Target: RNA-binding protein from Oscillospiraceae (possibly one domain of it): MAKKKEEAKALLYKGRQLVKRGNVIIYGDACDKYYLRMTILKTKMVEDVEVATYIYIELISSADDKTVKKAERQDMYEALDIGGFWLEEALGAN
Starting design, a nanobody: QVQLVESGGGSVQAGGSLRLSCAASGSTLSILPMGWFRQAPGKEREGVAALDRLLDTTYYANSVKGRFTVSLDNAKNTVYLQMNSLKPEDTALYYCAAGTLFTRYALLPSKYDYWGQGTQVTVSA

Predicted complex (target, then binder):
Amino acid sequence: MAKKKEEAKALLYKGRQLVKRGNVIIYGDACDKYYLRMTILKTKMVEDVEVATYIYIELISSADDKTVKKAERQDMYEALDIGGFWLEEALGAN
Amino acid sequence: QVQLVESGGGSVQAGGSLRLSCAASGSTLSILPMGWFRQAPGKEREGVAALDRLLDTTYYANSVKGRFTVSLDNAKNTVYLQMNSLKPEDTALYYCAAGTLFTRYALLPSKYDYWGQGTQVTVSA
Repeated sequence: MAKKKEEAKALLYKGRQLVKRGNVIIYGDACDKYYLRMTILKTKMVEDVEVATYIYIELISSADDKTVKKAERQDMYEALDIGGFWLEEALGAN
Repeated sequence: QVQLVESGGGSVQAGGSLRLSCAASGSTLSILPMGWFRQAPGKEREGVAALDRLLDTTYYANSVKGRFTVSLDNAKNTVYLQMNSLKPEDTALYYCAAGTLFTRYALLPSKYDYWGQGTQVTVSA
């Protein structure tokens, strides 16, 4: 059993579930009308630290799992900021 | 509500090593950054080393790079600071901190919500 990376890492961020499995991060709950999916597509080593450098961001409708908004960013912090804004707007929480 | 308990401080000669531990309890799923800060008498509290629990990204102050290593044991909710090649300038009260923000500014004290009581590290020449 050398690999446990496919198991989800579940945290809470701003009261919503934040789950990372491999290179995919799900923010929110698929039981809500929308959820966020962020996919880390490229990384690079910066001073011995692996840093995400290309992230695909999707706001997804839970009814049919279709992407209703998408973007690309080169910074994970920016990606979650933008994706989080989309999710809150779509769920009507302001 | 998160409680942080540090341990592992003490006195050591220059060139020596110490390992600090910080056990977190309470609402630990909400913790994103965890880090180590230090404060010497008459100086501002400064970030030493930190990590992000979502991405496992680590951050180090320039003054400690190559000498200190931060790591996390998720099963124990415990963050460690391995301090090697210690210098008298590393003498300070070391604090563990935890925050709820997802931020690249992991060495800024203002990004942290929970703080331990501190553990003294003294490095003699």

Everything said here about structure and binding comes from computational prediction; none of it was measured.

### Trial 1: Thr58→Phe/Thr100→Tyr

Residues are numbered sequentially along each chain. In the starting design, the first baseline, Thr58 in CDR2 only grazed the target's Val49, and Thr100 in CDR3 only grazed the target's Tyr13. Both mutations replaced a small polar side chain with a large aromatic one.

With Thr58→Phe/Thr100→Tyr included, the binder was predicted to underperform the baseline by a wide margin, so the baseline stayed as it was. The model gave no dependable pose, so any new contacts could not be read. Two bulky rings may have been too large for these lightly used sites, but the pair was not separated.

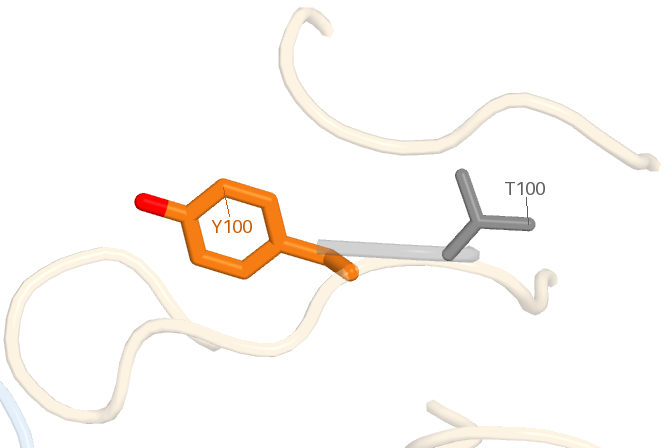
Thr100→Tyr laid onto the earlier design's pose, old side chain gray and new one orange; target residues would be blue, but none is close enough to be drawn. Dashes in these pictures mark polar contacts in a single prediction; the text follows the consensus of the predictions, so the two can differ.

### Trial 2: Leu54→Thr/Tyr59→Met/Arg104→Tyr

Leu54, in CDR2, sat against the target's Leu11, Leu18 and Lys20. Tyr59, also in CDR2, hydrogen-bonded to the target's Tyr77. Arg104, in CDR3, formed a salt bridge with the target's Asp75 and lay against Tyr77.

Leu54→Thr/Tyr59→Met/Arg104→Tyr was predicted to weaken binding greatly, and the baseline was kept. Again the pose was too uncertain to show what replaced the old contacts. The changes removed greasy surface, a hydrogen-bonding group and a positive charge together, which plausibly explains the size of the drop but not each mutation's share.

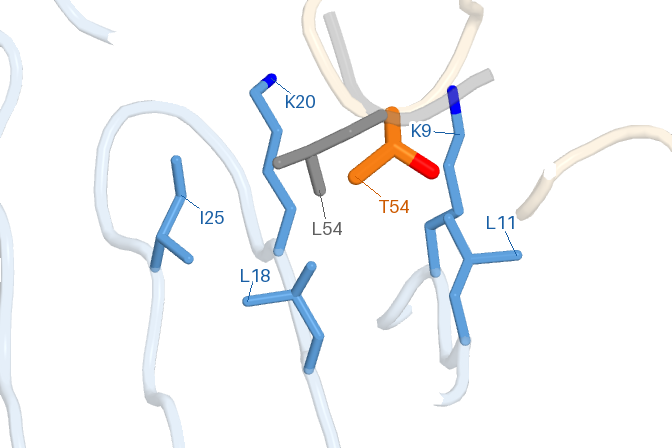
Leu54→Thr laid onto the earlier design's pose, near the target's Lys9, Leu11, Leu18, Lys20 and Ile25.

### Trial 3: Thr58→Lys

This mutation returned to Thr58 in CDR2, whose short side chain made only slight contact with the target's Val49.

The likely effect of Thr58→Lys was stronger binding, a plain predicted gain, and Lys58 was carried into the baseline. The new side chain lay more fully against Val49. The probable benefit was the added hydrocarbon length of lysine covering the valine; no new salt bridge appeared.

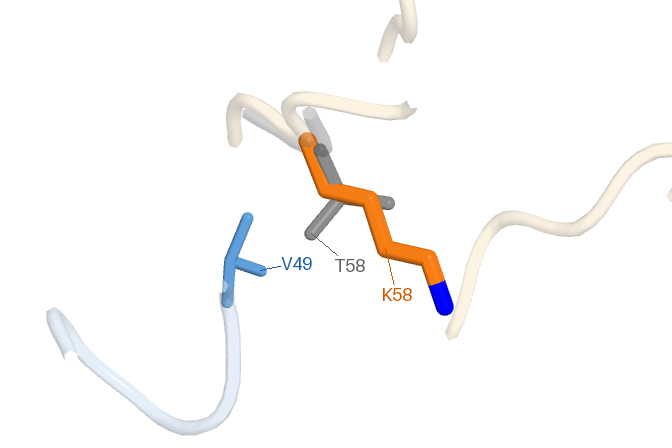
Thr58→Lys beside the target's Val49.

### Trial 4: Thr57→Leu

Thr57 is the neighbor of Lys58 in CDR2. In the baseline it lightly touched the target's Val49 and Tyr77.

Introducing Thr57→Leu was predicted to lower binding greatly, and Thr57 was retained. Leu57 made fuller contact with Tyr77 and reached the target's Val51, though its touch on Val49 was gone. More greasy contact therefore did not bring a better prediction. The contacts do not explain so large a loss.

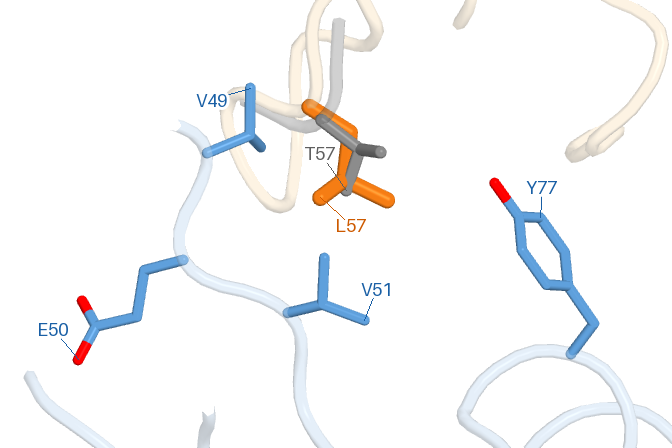
Thr57→Leu near the target's Val49, Glu50, Val51 and Tyr77.

### Trial 5: Leu54→Val

Leu54 in CDR2 still rested against the target's Leu11, Leu18 and Lys20. Here it was changed alone, to a shorter hydrophobic residue.

The predicted binding call for Leu54→Val was a large loss, so Leu54 stayed. Val54 kept its contacts with Leu11 and Leu18 but lost the one with Lys20. Valine is smaller than leucine, and the likeliest reason is that it filled less of this site.

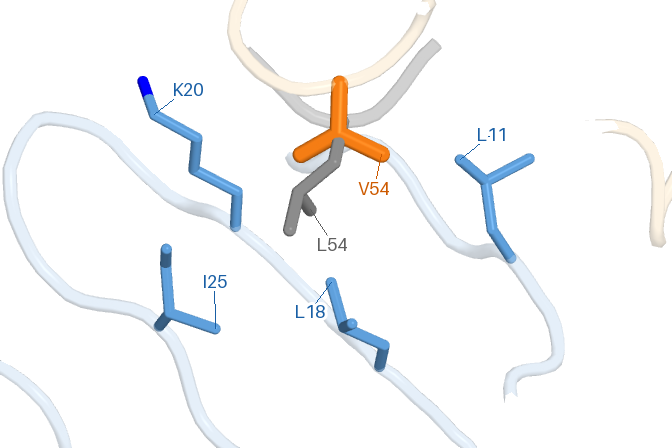
Leu54→Val near the target's Leu11, Leu18, Lys20 and Ile25.

### Trial 6: Ser30→Thr/Ala106→Leu

Ser30, in CDR1, brushed the target's Leu12. Ala106, in CDR3, had no lasting contact with the target.

Comparing Ser30→Thr/Ala106→Leu with the baseline, the predicted binding advantage went to the variant, by a plain margin. Thr30 and Leu106 both joined the baseline. Thr30 now rested firmly against Leu12, while Leu106 still made no lasting target contact. The hydrogen bond from the binder's Tyr59 to the target's Tyr77 disappeared. Threonine's extra methyl group probably helped at Leu12, but the two mutations were not tested apart.

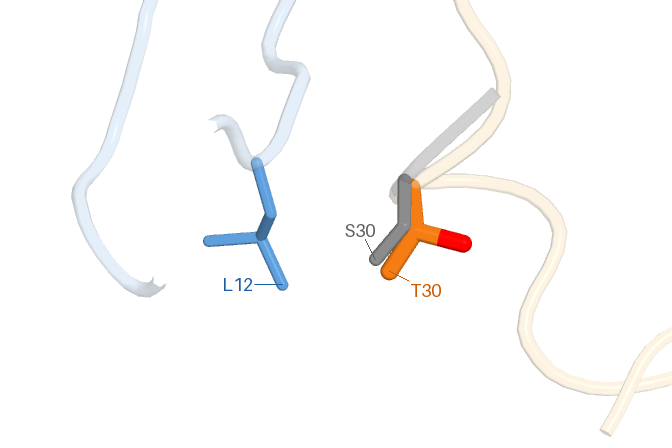
Ser30→Thr beside the target's Leu12.

### Trial 7: Phe102→Pro/Arg104→Tyr

Both residues are in CDR3. Phe102 was in contact with the target's Tyr13, Met76, Tyr77 and Leu80; Arg104 paired with Asp75 and lay against Tyr77.

As long as Phe102→Pro/Arg104→Tyr was included, the binder was expected to fall far behind the baseline, which was left unchanged. Pro102 kept only Tyr13 and Tyr77. Tyr104 touched Val51 and Tyr77, and its side chain hydrogen-bonded to the backbone of Met76, but the salt bridge to Asp75 was gone. Another, between the binder's Lys65 and the target's Glu47, was also lost. Less hydrophobic surface and fewer charge pairs probably outweighed the new contacts.

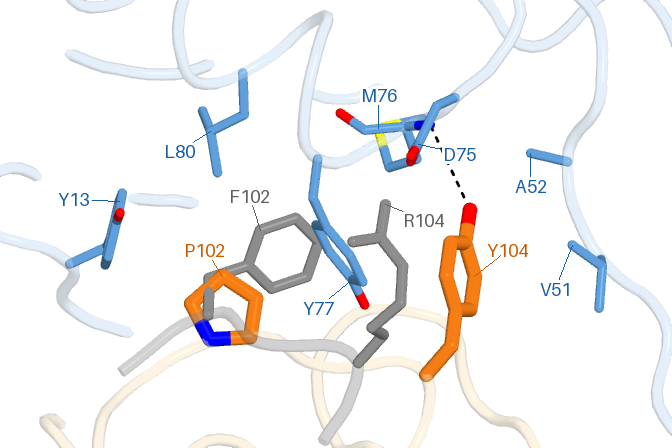
Phe102→Pro and Arg104→Tyr near the target's Tyr13, Val51, Ala52, Asp75, Met76, Tyr77 and Leu80.

### Trial 8: Thr30→Ser/Phe102→Leu

The first mutation put serine back at CDR1 position 30, where Thr30 rested on the target's Leu12. The second replaced Phe102 in CDR3, which touched Tyr13, Met76, Tyr77 and Leu80 on the target.

Thr30→Ser/Phe102→Leu was predicted to weaken binding greatly, and both baseline residues were kept. Ser30 returned to a glancing touch on Leu12. Leu102 held on to Tyr13, Tyr77 and Leu80 but lost Met76, while the binder's Leu32 gained contact with the target's Leu11. Both replacements were smaller, so reduced surface contact is a fair inference, with the blame shared.

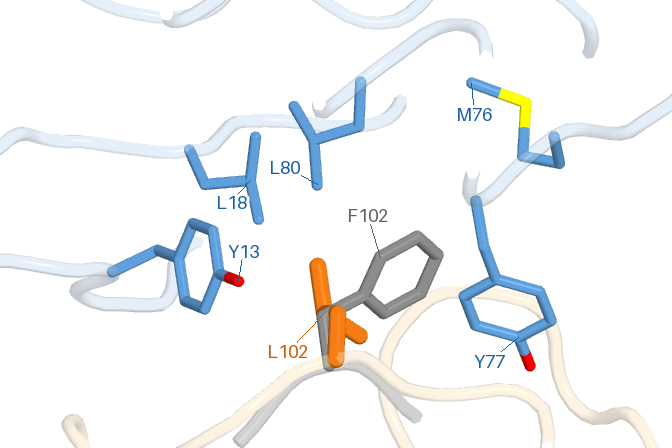
Phe102→Leu near the target's Tyr13, Leu18, Met76, Tyr77 and Leu80.

### Trial 9: Asp56→Gly/Thr100→Asp/Tyr105→Arg

Asp56, in CDR2, formed a salt bridge with the target's Lys9. In CDR3, Thr100 grazed the target's Tyr13, and Tyr105 had no lasting target contact.

The predicted effect of Asp56→Gly/Thr100→Asp/Tyr105→Arg was that binding would get much weaker, and the baseline stood. The binder settled in a different pose: Gly56 lay lightly near the target's Val46, Val49 and Val51, while Asp100 and Arg105 made no lasting contact. Glycine cannot replace aspartate's charge, so losing the Lys9 pair may have contributed, but three changes and a moved binder prevent a firmer reading.

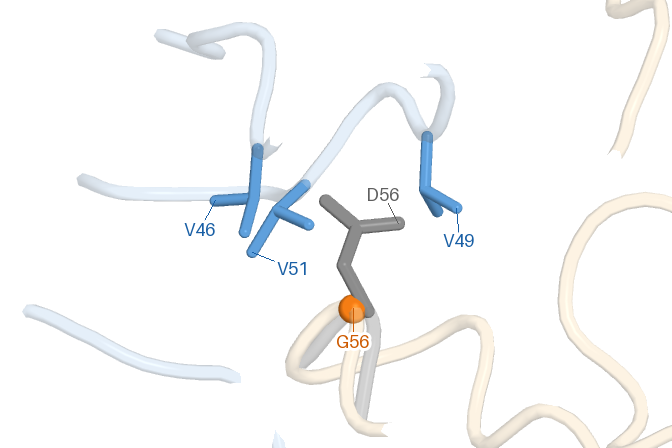
Asp56→Gly, with the old binder laid onto the new pose, near the target's Val46, Val49 and Val51.

### Trial 10: Leu54→Phe

Position 54 in CDR2 was tested again, this time with a larger side chain. Leu54 was touching the target's Leu11, Leu18 and Lys20.

Introducing Leu54→Phe was predicted to lower binding greatly, so leucine stayed. Phe54 kept all three contacts and added Val19 and Ile25. The broader contact gives no explanation for the loss; it shows only that, in this baseline, covering more hydrophobic surface was not enough.

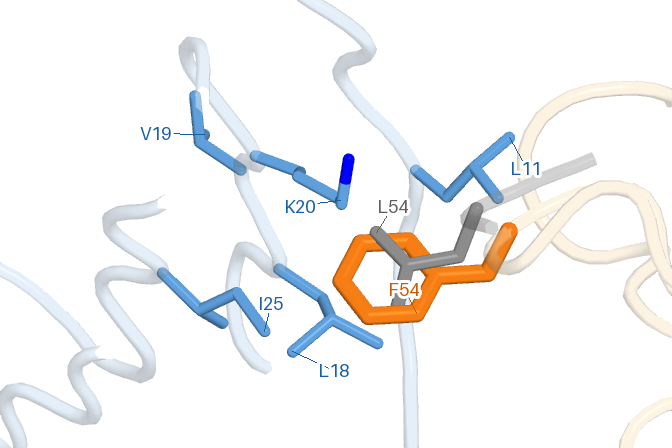
Leu54→Phe near the target's Leu11, Leu18, Val19, Lys20 and Ile25.

### Trial 11: Leu54→Val/Thr103→Ile

Leu54 was again in contact with the target's Leu11, Leu18 and Lys20. Thr103, in CDR3, lightly touched the target's Tyr77.

The predicted binding call for Leu54→Val/Thr103→Ile was a large loss, and neither mutation was kept. Val54 now reached only Leu18. Ile103 gained a hydrogen bond from its backbone to Tyr77, and the binder's Leu32 gained contact with Leu11. The reduced contact of the smaller valine is the likelier weak point, in keeping with its result when tested alone, though the share of Thr103→Ile remains unknown.

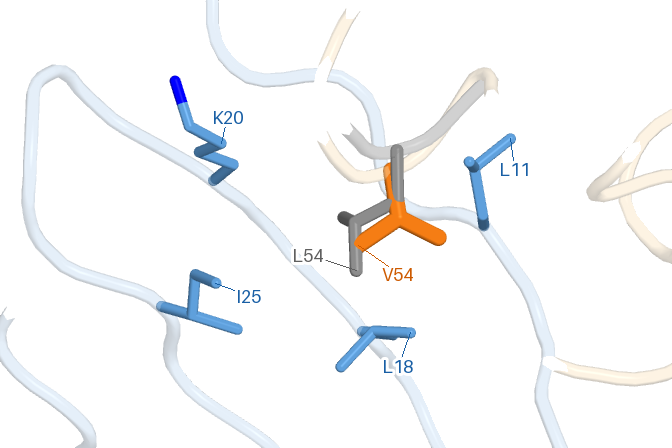
Leu54→Val near the target's Leu11, Leu18, Lys20 and Ile25.

### Trial 12: Thr57→Ser/Leu101→Pro

Thr57, in CDR2, rested against the target's Val49 in the current baseline. Leu101, in CDR3, made slight contact with the target's Tyr13.

Between Thr57→Ser/Leu101→Pro and the baseline, the predicted binding advantage lay strongly with the baseline, which was unchanged. The model offered no trustworthy pose, leaving the new contacts unknown. Proline restricts the backbone and may have disturbed the CDR3 loop; serine also lacks threonine's methyl group. The result cannot be divided between them.

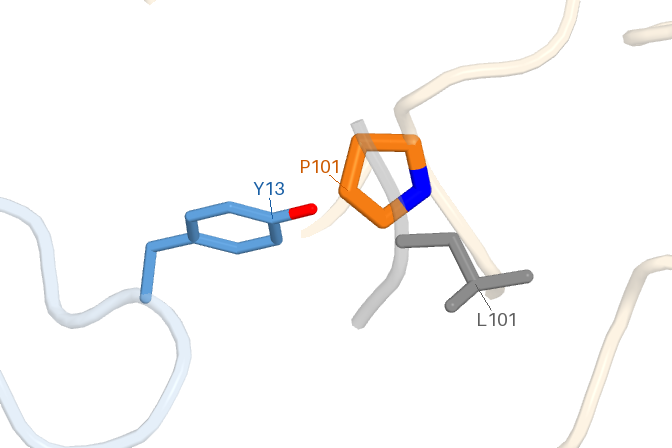
Leu101→Pro laid onto the earlier design's pose, near the target's Tyr13.

### Trial 13: Arg53→Thr

Arg53, in CDR2, lay along the target's Leu11. It was replaced by a much shorter, uncharged residue.

With Arg53→Thr included, the binder was predicted to trail the baseline by a wide margin, and Arg53 was retained. Thr53 only skimmed Lys9 and Leu11. The binder's Asp52 gained a hydrogen bond to the target's Tyr77, which evidently did not compensate in the prediction. The probable cause was the loss of arginine's long side chain from Leu11.

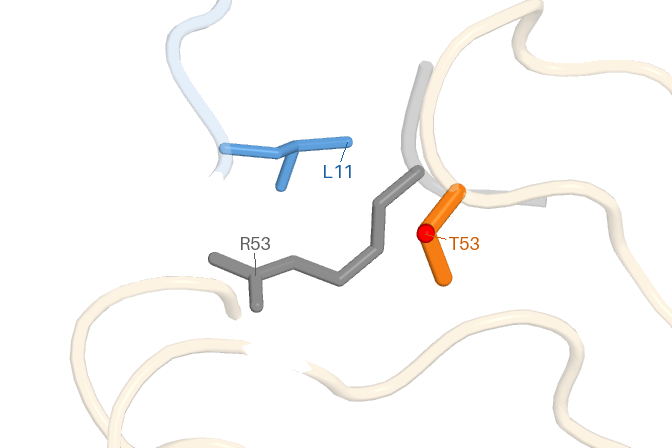
Arg53→Thr beside the target's Leu11.

### Trial 14: Leu32→Ile/Leu54→Phe/Lys58→Thr

Leu32, in CDR1, touched the target's Tyr13. Leu54, in CDR2, covered Leu11, Leu18 and Lys20, while Lys58 now made only slight contact with Val49. The last mutation restored the original threonine.

Leu32→Ile/Leu54→Phe/Lys58→Thr was predicted to strengthen binding by a plain margin, and all three entered the baseline. Ile32 kept Tyr13, and Thr58 still grazed Val49. Phe54 spread over Lys9, Leu11, Leu18, Val19, Lys20 and Ile25. The backbones of Arg53 and Phe54 each gained a hydrogen bond to Lys9. Elsewhere in the binder, Leu55 gained Tyr77, and Phe102 exchanged Met76 for Leu18.

Phe54's large hydrophobic surface probably contributed, but Leu54→Phe alone had been predicted to do badly. Its partners may have mattered, and no variant shows which one.

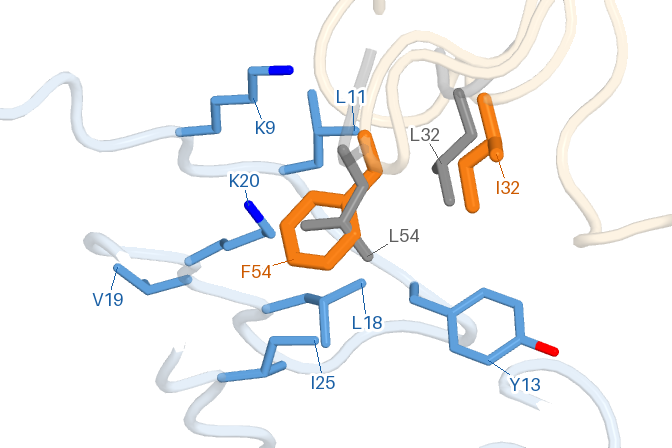
Leu32→Ile and Leu54→Phe near the target's Lys9, Leu11, Tyr13, Leu18, Val19, Lys20 and Ile25.

### Trial 15: Pro33→Gly/Thr100→Val

Pro33, in CDR1, had no lasting target contact. Thr100, in CDR3, grazed the target's Tyr13.

The predicted effect of Pro33→Gly/Thr100→Val was a plain drop in binding, so the baseline was kept. Gly33 remained without lasting contact and Val100 still only grazed Tyr13. Around them, Ile32 gained Leu11, and Asp52 and Tyr59 gained hydrogen bonds to Tyr77. In exchange, the backbone hydrogen bonds from Phe54 to Lys9 and from Thr103 to Tyr77 vanished, as did Phe102's contact with Leu18. Glycine's flexibility may have loosened the arrangement, but the mixed changes do not settle it.

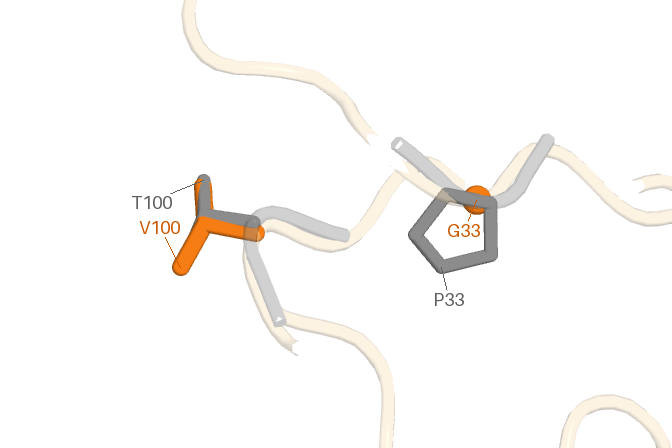
Pro33→Gly and Thr100→Val, with no target residue close enough to be drawn.

### Trial 16: Leu29→Ser/Leu55→Ser

Leu29, in CDR1, made a backbone-to-backbone hydrogen bond with the target's Leu12 and also lay against it. Leu55, in CDR2, touched the target's Met76 and Tyr77.

Introducing Leu29→Ser/Leu55→Ser was predicted to lower binding greatly, and both leucines stayed. No reliable pose emerged to show the new contacts. Swapping two greasy side chains for small polar ones probably cost hydrophobic contact at both sites, though neither loss was isolated.

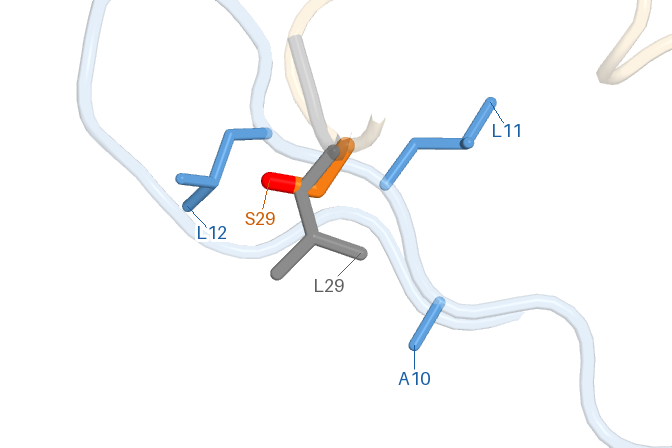
Leu29→Ser near the target's Ala10, Leu11 and Leu12.

### Trial 17: Leu55→Phe

Leu55, in CDR2, was in contact with the target's Met76 and Tyr77. This mutation kept the site hydrophobic but made the side chain larger and aromatic.

The predicted binding call for Leu55→Phe was a plain loss, and Leu55 was retained. Phe55 touched Ile25, Met76 and Leu80 but no longer Tyr77. The backbone hydrogen bonds from the binder's Arg53 and Phe54 to Lys9 were also lost. The larger ring may have displaced its neighbors, making its extra contacts a poor exchange.

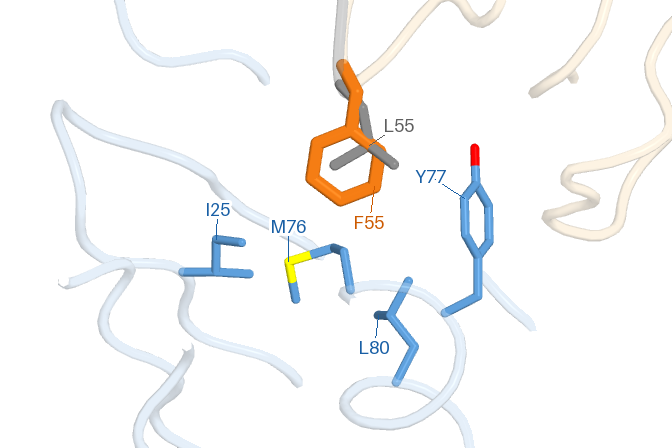
Leu55→Phe near the target's Ile25, Met76, Tyr77 and Leu80.

### Trial 18: Ile31→Arg/Arg53→Thr

Ile31, in CDR1, lightly touched the target's Leu11. Arg53, in CDR2, lay against the same leucine, and its backbone hydrogen-bonded to Lys9.

Setting Ile31→Arg/Arg53→Thr against the baseline, the predicted binding advantage was heavily with the baseline, which did not change. The pose was too unsure to interpret. Losing the long Arg53 side chain probably hurt, as it seemed to when this residue was changed alone; the effect of Arg31 cannot be judged.

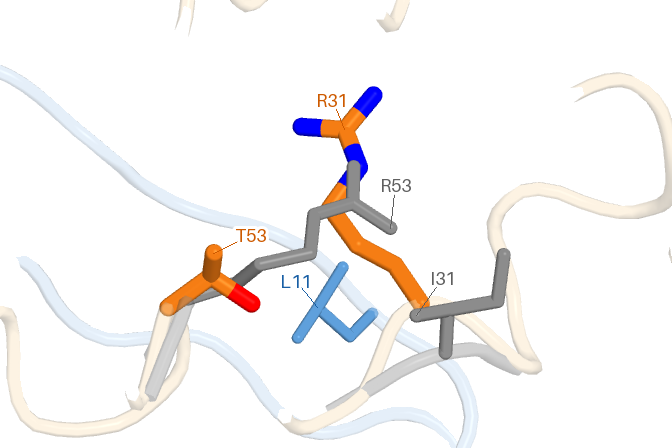
Ile31→Arg and Arg53→Thr laid onto the earlier design's pose, near the target's Leu11.

### Trial 19: Asp56→Trp/Phe102→Thr

Asp56, in CDR2, held its salt bridge with the target's Lys9. Phe102, in CDR3, touched Tyr13, Leu18, Tyr77 and Leu80.

As long as Asp56→Trp/Phe102→Thr was included, the binder was predicted to perform far below the baseline, so neither mutation was adopted. Trp56 made no lasting target contact, and Thr102 lost Leu18. Phe54 gained Met76 but lost its contact with Lys9, and the backbone hydrogen bonds from Arg53 and Phe54 to Lys9 disappeared. Tryptophan carries no charge to pair with Lys9, a likely part of the loss, though Phe102→Thr may have added to it.

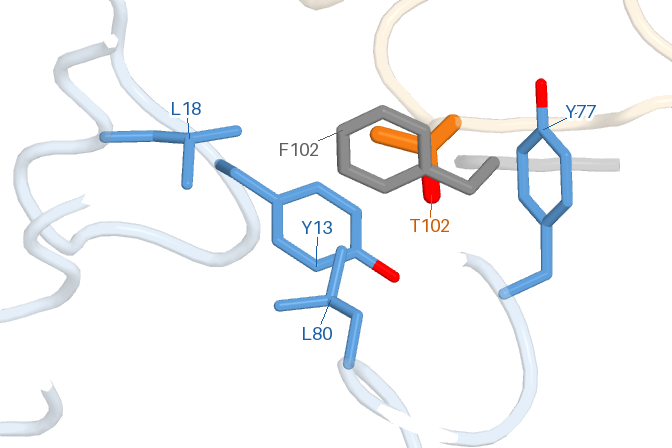
Phe102→Thr near the target's Tyr13, Leu18, Tyr77 and Leu80.

### The overall best design

The best design was the baseline set in Trial 14. It differed from the start by Ser30→Thr, Leu32→Ile, Leu54→Phe and Ala106→Leu, with Thr58 back in its original form. It was predicted to bind far better than the start, with a confident modelled interface.

Best design: QVQLVESGGGSVQAGGSLRLSCAASGSTLTIIPMGWFRQAPGKEREGVAALDRFLDTTYYANSVKGRFTVSLDNAKNTVYLQMNSLKPEDTALYYCAAGTLFTRYLLLPSKYDYWGQGTQVTVSA

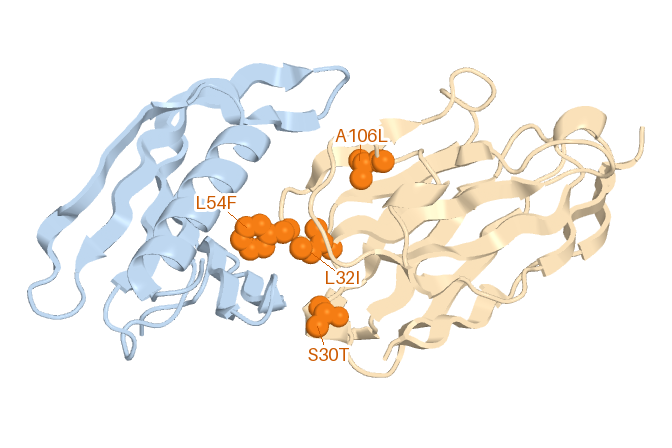
The whole final complex, target pale blue and binder pale orange, with the side chains that differ from the start as orange spheres.

### What this target wants from a binder

The predictions favor a hydrophobic CDR2 tip set between charged contacts. Position 54 needs a substantial greasy side chain. Valine was too little, and phenylalanine succeeded only alongside Leu32→Ile and Lys58→Thr. Position 53 favors arginine, whose loss was predicted to be costly even alone. Leucine suits position 55 better than phenylalanine, and threonine suits 57 better than leucine.

Asp56, Lys65 and Arg104 offer charges that match the target's Lys9, Glu47 and Asp75. Keeping them is sensible, though none was removed by a mutation tested alone. In CDR3, Phe102 spans Tyr13, Leu18, Tyr77 and Leu80; every design that replaced it was predicted to fare much worse, always with another mutation present. In CDR1, Leu29 and Thr30 cover Leu12, and isoleucine at 32 meets Tyr13, but these too were tested only in combination.

Position 58 depends on context: lysine was predicted to help the starting design, while threonine belongs to the best one. The predictions advise against shrinking or polarizing the greasy contacts, discarding the charged partners, or assuming that a larger side chain is better because it touches more. Leu54→Phe and Thr57→Leu, each tested alone, both reached new target residues and still lost ground in the predictions.